# Side-chain changes in a minibinder against a bacterial globin

The target is a globin from Propionibacteriaceae.

Target sequence: MLGTADAYDAQSYFDKVGGHDTFAKLIGVFFDGVKDDPELLAMYSHDMVGAEERLLQFFEQYWGGPMTYSRTRGAPRLKMRHMPYKVTPRMRDHWLGCMHRAVTSVELPAEEEFWMRDYIERAADFLVNADE

Starting binder: SESPFEKIKKEFKYLKENFGDEVAKEFLKKIYREFGILVPDEYFEGLSPDELMDDLDDKLMDFFR

In silico complex, binder last:
């Protein structure tokens, strides 16, 4: 399967770091941080349970775990009117703070930690869509 | 400064306007792959470039909602 940036071991990464249990802890600690950050909390407003499920599935799939995200979220949501979310550099920094703390919490081996931190940095920076 | 995602949207528009729908779609397929969003090839054939851009934006915002 053509994967993400790393055909090398993207799929084995998931298993190598402890599979679902590790990713569930990662995302859970991240959302614990969100709950303590009023600005981030406002972004995840009406469906934190759904947001947590989607982000967990996205991360698991990206790193070689189950294809649940594509299976459940892959269908186009055409003609849906979603309010654009403003992701400013400040909001990116808040998001990264929570995510980096979450990465620390799961105590990844050094190489796997490096790749996870690189990924979240690149993803967050890519998704900035507004100025301050 | 202009965000990477805004740069992607500008490049998409440039490609669509100057090189046509199929070039614009191939560009978007690269972004889908970059984020591990795996969909059947028929997905890209069944949607216009603008629909694909909207869909990609919707999926990527799952990071924040």
């Amino acid at each position: 399967m053509l994967g993400t940036a790393d055909a090398y071991d993207a799929q084995s990464y998931f298993d190598k770091v402890g599979g679902h249990d590790t990713f569930a802890k990662l995302i859970g600690v991240f959302f614990d941080g969100v709950k303590d950050d009023p600005e981030l909390l406002a972004m995840y407003s009406h469906d934190m349970v759904g947001a947590e499920e989607r982000l967990l599935q996205f991360f698991e799939q990206y790193w070689g775990g189950p294809m649940t995200y594509s299976r459940t979220r892959g269908a186009p949501r055409l003609k849906m009117r979603h309010m654009p979310y403003k992701v400013t550099p400040r909001m990116r920094d808040h998001w990264l703070g929570c995510m980096h703390r979450a990465v620390t919490s799961v105590e990844l081996p050094a190489e796997e930690e490096f790749w996870m931190r690189d990924y979240i940095e690149r993803a967050a920076d890519f998704l900035v869509n507004a100025d301050e | 400064s202009e965000s990477p995602f805004e740069k992607i949207k500008k490049e998409f528009k440039y490609l669509k306007e100057n090189f046509g729908d199929e070039v614009a779609k191939e560009f978007l397929k690269k972004i889908y792959r970059e984020f591990g969003i795996l969909v059947p090839d028929e997905y890209f054939e069944g949607l216009s470039p603008d629909e694909l851009m909207d869909d990609l934006d919707d999926k990527l915002m799952d990071f924040f909602r």

All structures and binding effects here are model predictions, and experiments might show otherwise.

1. R33Y leaves predicted affinity about level with that of the starting binder, which serves as the baseline. Binder R33, in helix 2, has no consistent contact with the target, and the tyrosine only grazes target T4. An aromatic ring usually needs a surface to lie against, and it seems to find little here.

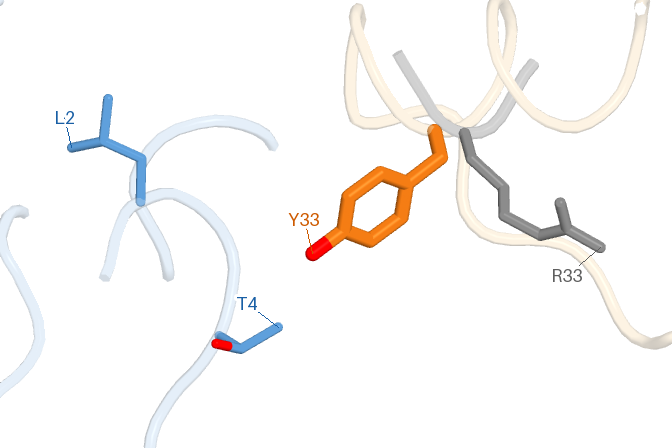
R33Y beside target L2 and T4, with the old side chain gray, the new one orange and target residues blue. Dashes in these pictures mark polar contacts in a single prediction; only those that persist from model to model count as bonds in the text.

2. F5Q+F64R is predicted to bind far more weakly. In the baseline, binder F5 in helix 1 rests against target F126 and shares a backbone hydrogen bond with it, while binder F64 in helix 4 sits among target M43, V87, W95 and L127. The mutant cannot be placed reliably on the target. Putting polar or charged groups against these nonpolar surfaces is probably costly, though the loss cannot be divided between the two mutations.

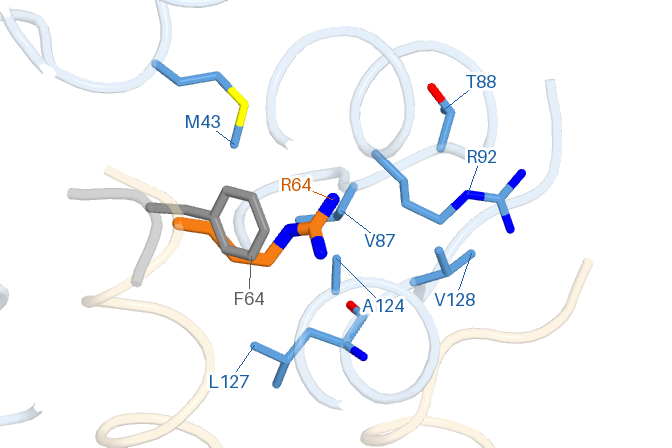
F64R laid onto the baseline pose, near target M43, V87 and L127.

3. R65M makes no appreciable difference to predicted binding. The binder's terminal arginine lies against target Y85 and hydrogen bonds through its backbone to target R54, but it also brings positive charge close to target R73 and R77. Methionine keeps both contacts and removes the charge. Since no benefit follows, the repulsion appears to cost little.

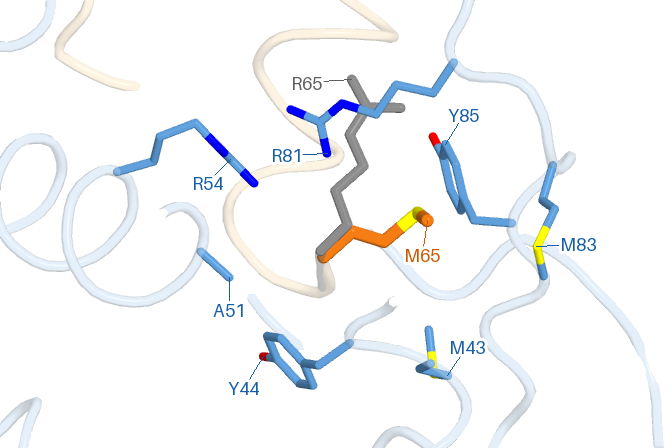
R65M with its target neighbors, including R54 and Y85.

4. I37L+F63G is expected to hurt binding. Binder I37, in a loop, touches target F58, and binder F63 in helix 4 fills a hydrophobic pocket lined by target L55, F58, F59, W95, A123 and L127. The mutant's position is too uncertain to assign new contacts. Glycine would leave that pocket empty and could loosen the helix, a plausible cause of the loss, although I37L may also contribute.

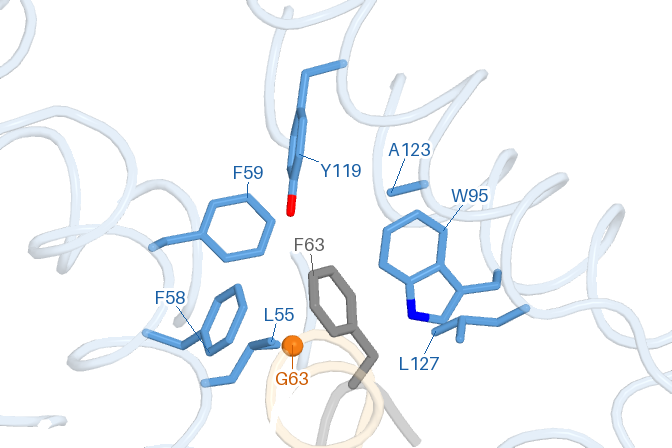
F63G among target residues including F58, F59, W95 and L127.

5. R33K+R65I is predicted to bind about as well as the baseline. Lysine at binder position 33, like arginine, finds no lasting partner. Isoleucine at position 65 preserves the contacts with target R54 and Y85 and also reaches target M43. Other contacts shift in both directions, and both positions appear tolerant.

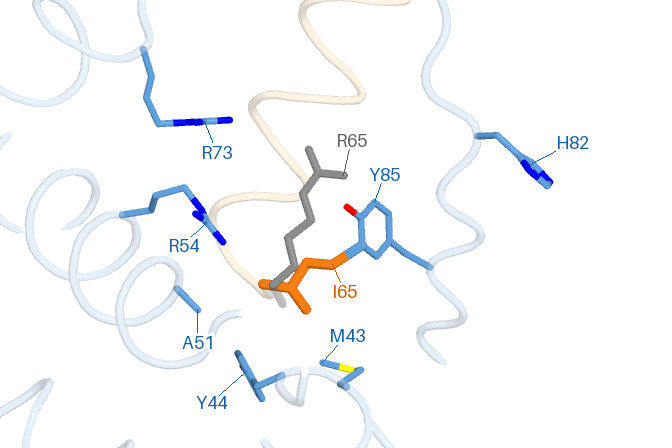
R65I near target M43, R54 and Y85.

6. With D55W+F64L, predicted affinity is much lower. Both positions belong to binder helix 4, where D55 meets target P76 and F64 occupies the nonpolar site around target V87 and W95. No dependable arrangement emerges for the mutant complex. Leucine may fill that site less well than an aromatic ring, or tryptophan may be too bulky beside the proline; this pair cannot distinguish the two explanations.

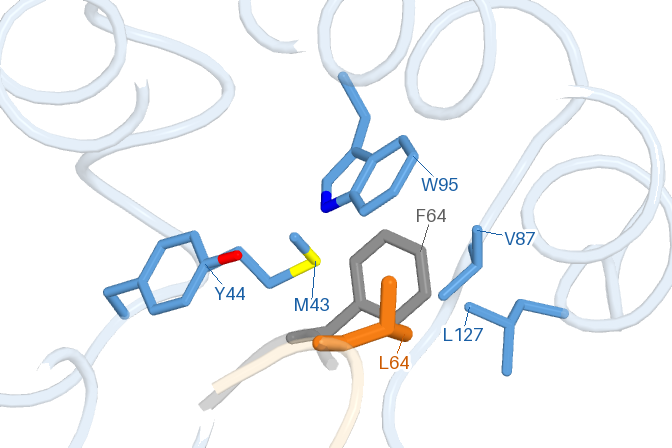
F64L surrounded by target M43, Y44, V87, W95 and L127.

7. K59R is neither favored nor disfavored by the calculation. Binder K59, in helix 4, hydrogen bonds through its backbone to target Y69 and through its side chain to the backbone of target G74. Arginine instead lies along target R73 and bonds to its backbone, despite their like charges. One long hydrogen-bond donor can apparently stand in for another here.

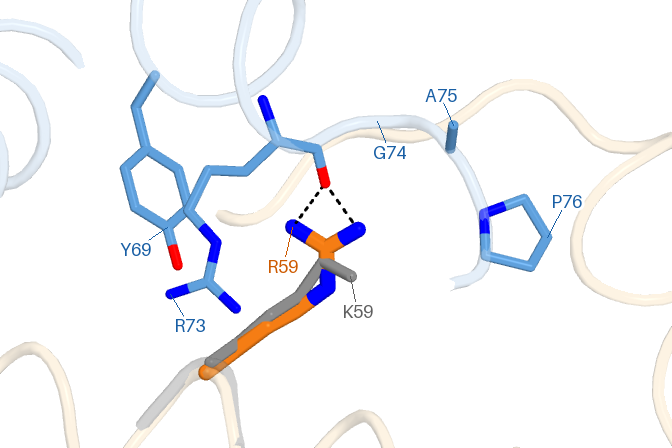
K59R alongside target Y69, R73 and G74.

8. Predicted affinity is essentially unchanged by Y43F+L47Y. Binder Y43 in helix 3 and L47 in the following loop both lean on target P76. Phenylalanine keeps that contact but lacks the hydroxyl that bonds to the backbone of target G74, while the new Y47 covers target L78 as well as P76. The loss and gain may cancel, or both may be minor.

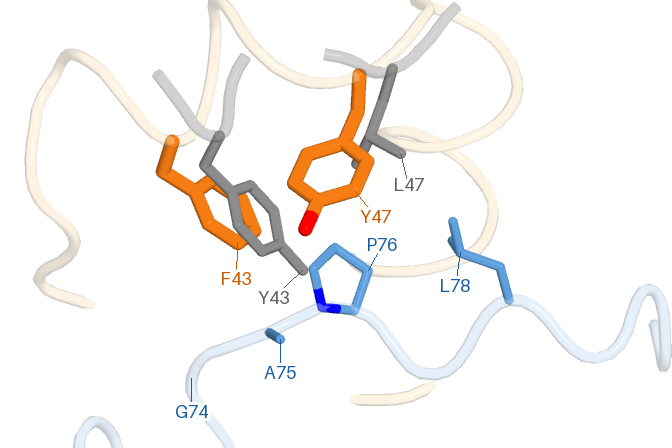
Y43F+L47Y beside target G74, A75, P76 and L78.

9. Y43L+L60K is predicted to bind worse. Leucine removes both the ring and the hydroxyl that binder Y43 offers to target P76 and G74. Lysine places a charge in helix 4 where binder L60 touches target L127. Either change could weaken the nonpolar packing, but without a reliable model of the mutant complex this remains an inference.

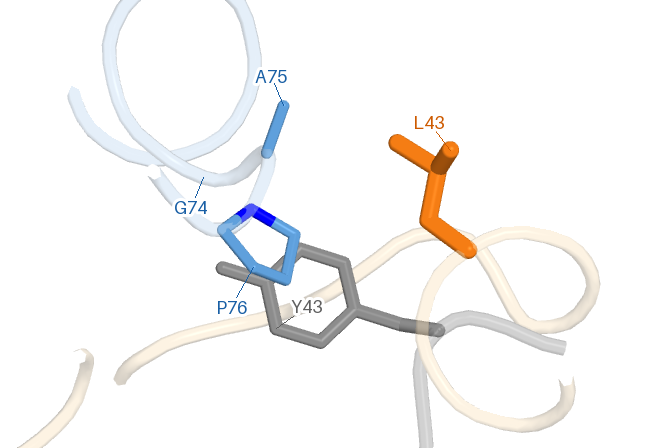
Y43L next to target G74, A75 and P76.

10. I8R+L60F is expected to have little effect on binding. Arginine at binder position 8, in helix 1, still contacts target F126, and phenylalanine at position 60 touches that ring in addition to target L127. Meanwhile, binder F5 loses its packing and backbone hydrogen bond with target F126. Contacts around the ring seem to be redistributed without net benefit.

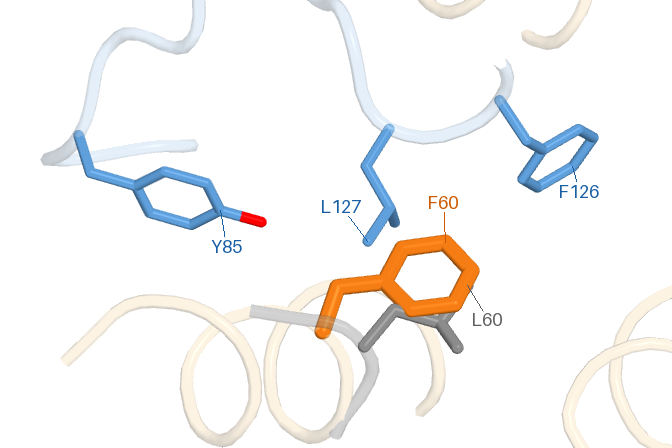
L60F with target Y85, F126 and L127.

11. I8F is predicted to bind more tightly and becomes the baseline. Both side chains contact target F126, but phenylalanine offers a broader, aromatic face that probably fits the ring better. Nearby, binder F5 gains a backbone hydrogen bond with target V128, and binder S3 and F5 pick up contact with target N129 as binder E6 loses it. The binder's N-terminus may therefore be better seated as a whole.

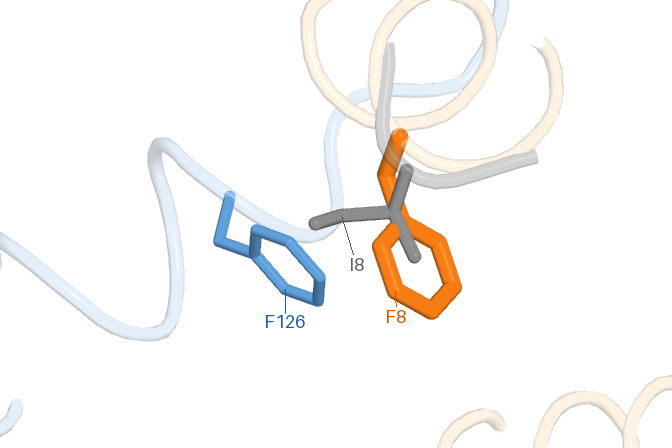
I8F beside target F126.

12. Adding E34D to the I8F baseline leaves predicted binding about the same. Binder E34, in helix 2, forms a salt bridge with target R122 in the starting model, but in this baseline it merely brushes target Y62. The shorter aspartate keeps the charge and makes only glancing contact with target L2 and Y62, so little changes at the interface.

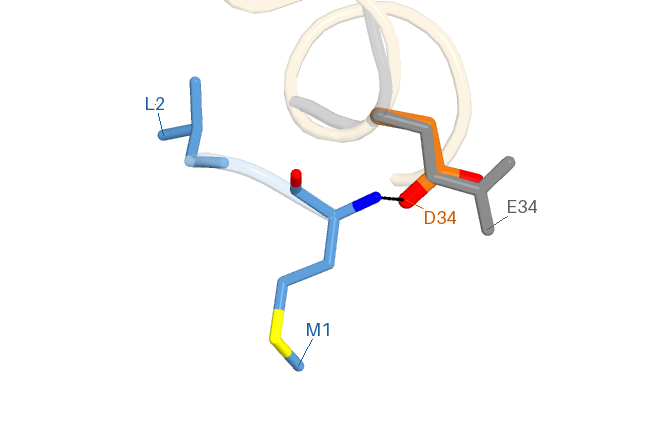
E34D near target M1 and L2.

13. F63M is predicted to bind about as tightly as the baseline. Methionine retains the packing against target F58, F59, W95 and L127 and the backbone hydrogen bonds to target Y44 and W95, though it no longer reaches target Y119 or A123. Together with the glycine-containing mutant, this suggests that the pocket needs hydrophobic bulk, which a flexible side chain can supply as well as a ring.

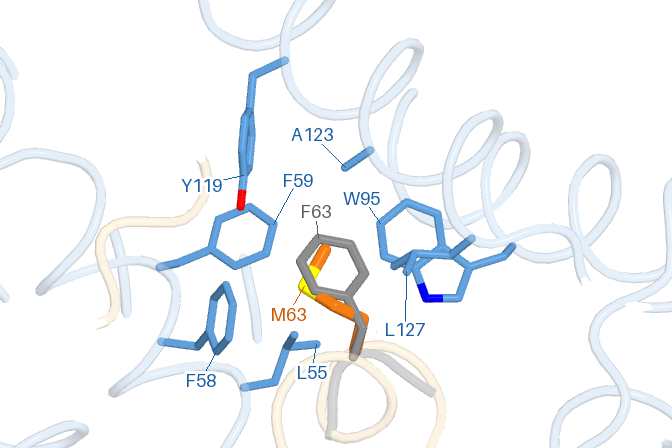
F63M amid target F58, F59, W95, Y119, A123 and L127.

14. The calculation strongly disfavors F64E. Binder F64 nestles against target M43, V87, W95 and L127, whereas the glutamate mutant has no trustworthy bound position. Burying a carboxylate there would strip away its water and offer little in return. This single mutation shows that position 64 matters in its own right, and it makes the loss of F64 a likely contributor in mutants 2 and 6.

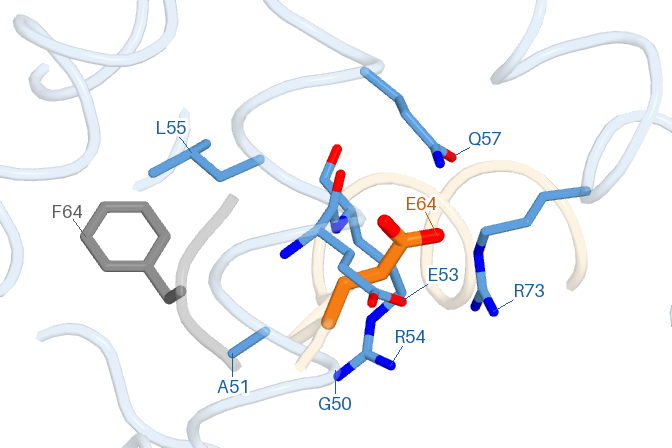
F64E laid onto the baseline pose, with target residues including A51, R54, L55 and R73.

15. Predicted affinity is higher with S3T, which joins I8F in the baseline. Binder S3, in the N-terminal loop, hydrogen bonds to the backbone of target V128 and touches target V128 and N129. Threonine preserves all of this and extends the contact to target A130. Its extra methyl group plausibly adds packing while the hydroxyl keeps its role.

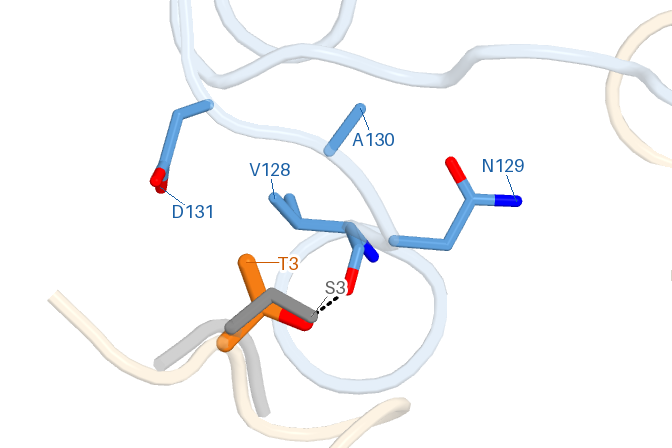
S3T along target V128, N129, A130 and D131.

16. E34Q+V39E is expected to help binding, and both mutations are carried forward. Binder position 34 only skims target Y62 before and after, and loop position 39 trades a faint contact with target G74 for one with target S70. These contacts do not explain the gain. Moving a negative charge toward the region of target R73 and R77 might help, but neither mutation can be credited alone.

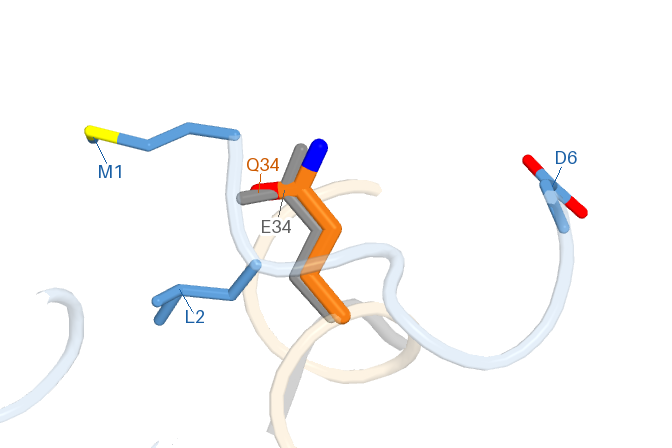
E34Q in the vicinity of target M1, L2 and D6.

17. K59I is predicted to bind much more weakly than this baseline. Isoleucine lies against target Y69 and R73, but the hydrogen bonds from binder K59 to target Y69 and G74 disappear. Binder D62 also loses its salt bridge with target R73, although binder D55 gains one. Since arginine is tolerated in mutant 7, the position probably needs a long side chain that can donate a hydrogen bond to the target backbone.

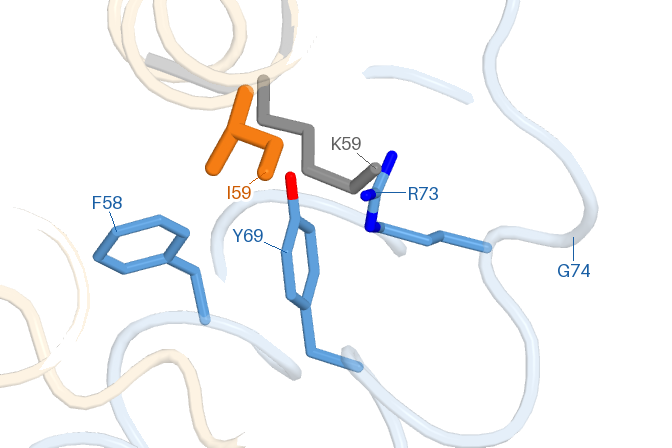
K59I with target F58, Y69, R73 and G74.

18. With R65S, predicted affinity holds roughly steady, and the baseline is retained. Serine gives up the packing against target Y85 and removes the like charge near target R73, while the backbone hydrogen bond to target R54 persists. That bond survives every substitution tried here, suggesting that the side chain at binder position 65 matters little.

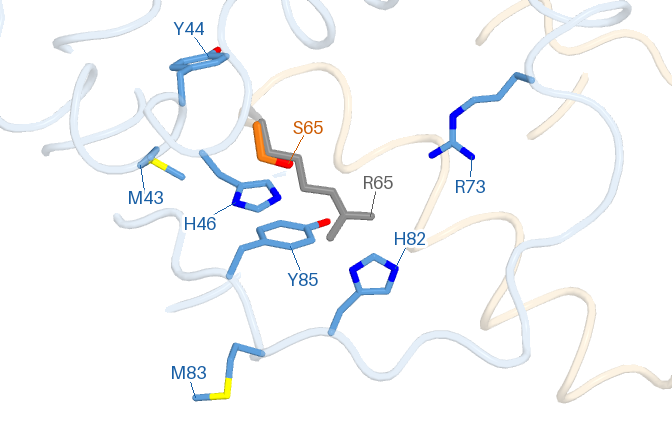
R65S near target R73, H82 and Y85.

The best design overall carries S3T+I8F+E34Q+V39E and is predicted to bind far better than the starting binder, with a confidently modelled interface.

Final binder: SETPFEKFKKEFKYLKENFGDEVAKEFLKKIYRQFGILEPDEYFEGLSPDELMDDLDDKLMDFFR

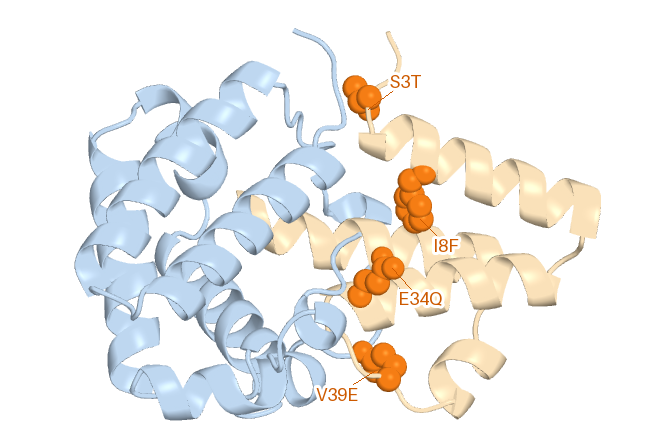
The final complex, with the target pale blue, the binder pale orange and the side chains that differ from the start shown as orange spheres.

Against this globin, the predictions favor a binder that anchors the end of helix 4 in the hydrophobic sites around target W95 and L127. Binder position 63 accepts phenylalanine or methionine, while position 64 is best kept as phenylalanine, since every mutant replacing it fares much worse. At the neighboring polar surface, position 59 favors lysine or arginine to reach the target backbone. The final model also pairs binder D58 and D62 with target arginines, although neither position is varied here.

The other favored anchor is the binder's N-terminus, along target F126 to A130. Threonine is preferred to serine at position 3 and phenylalanine to isoleucine at position 8, with F5 retained between them. Binder Q34 and E39 are favored as a pair, and positions 33 and 65 tolerate varied side chains. The clearest things to avoid are a charge at position 64 and a branched nonpolar residue at position 59. On the weaker evidence of paired mutations, the predictions also discourage glycine at 63, glutamine at 5, leucine at 43, tryptophan at 55 and lysine at 60.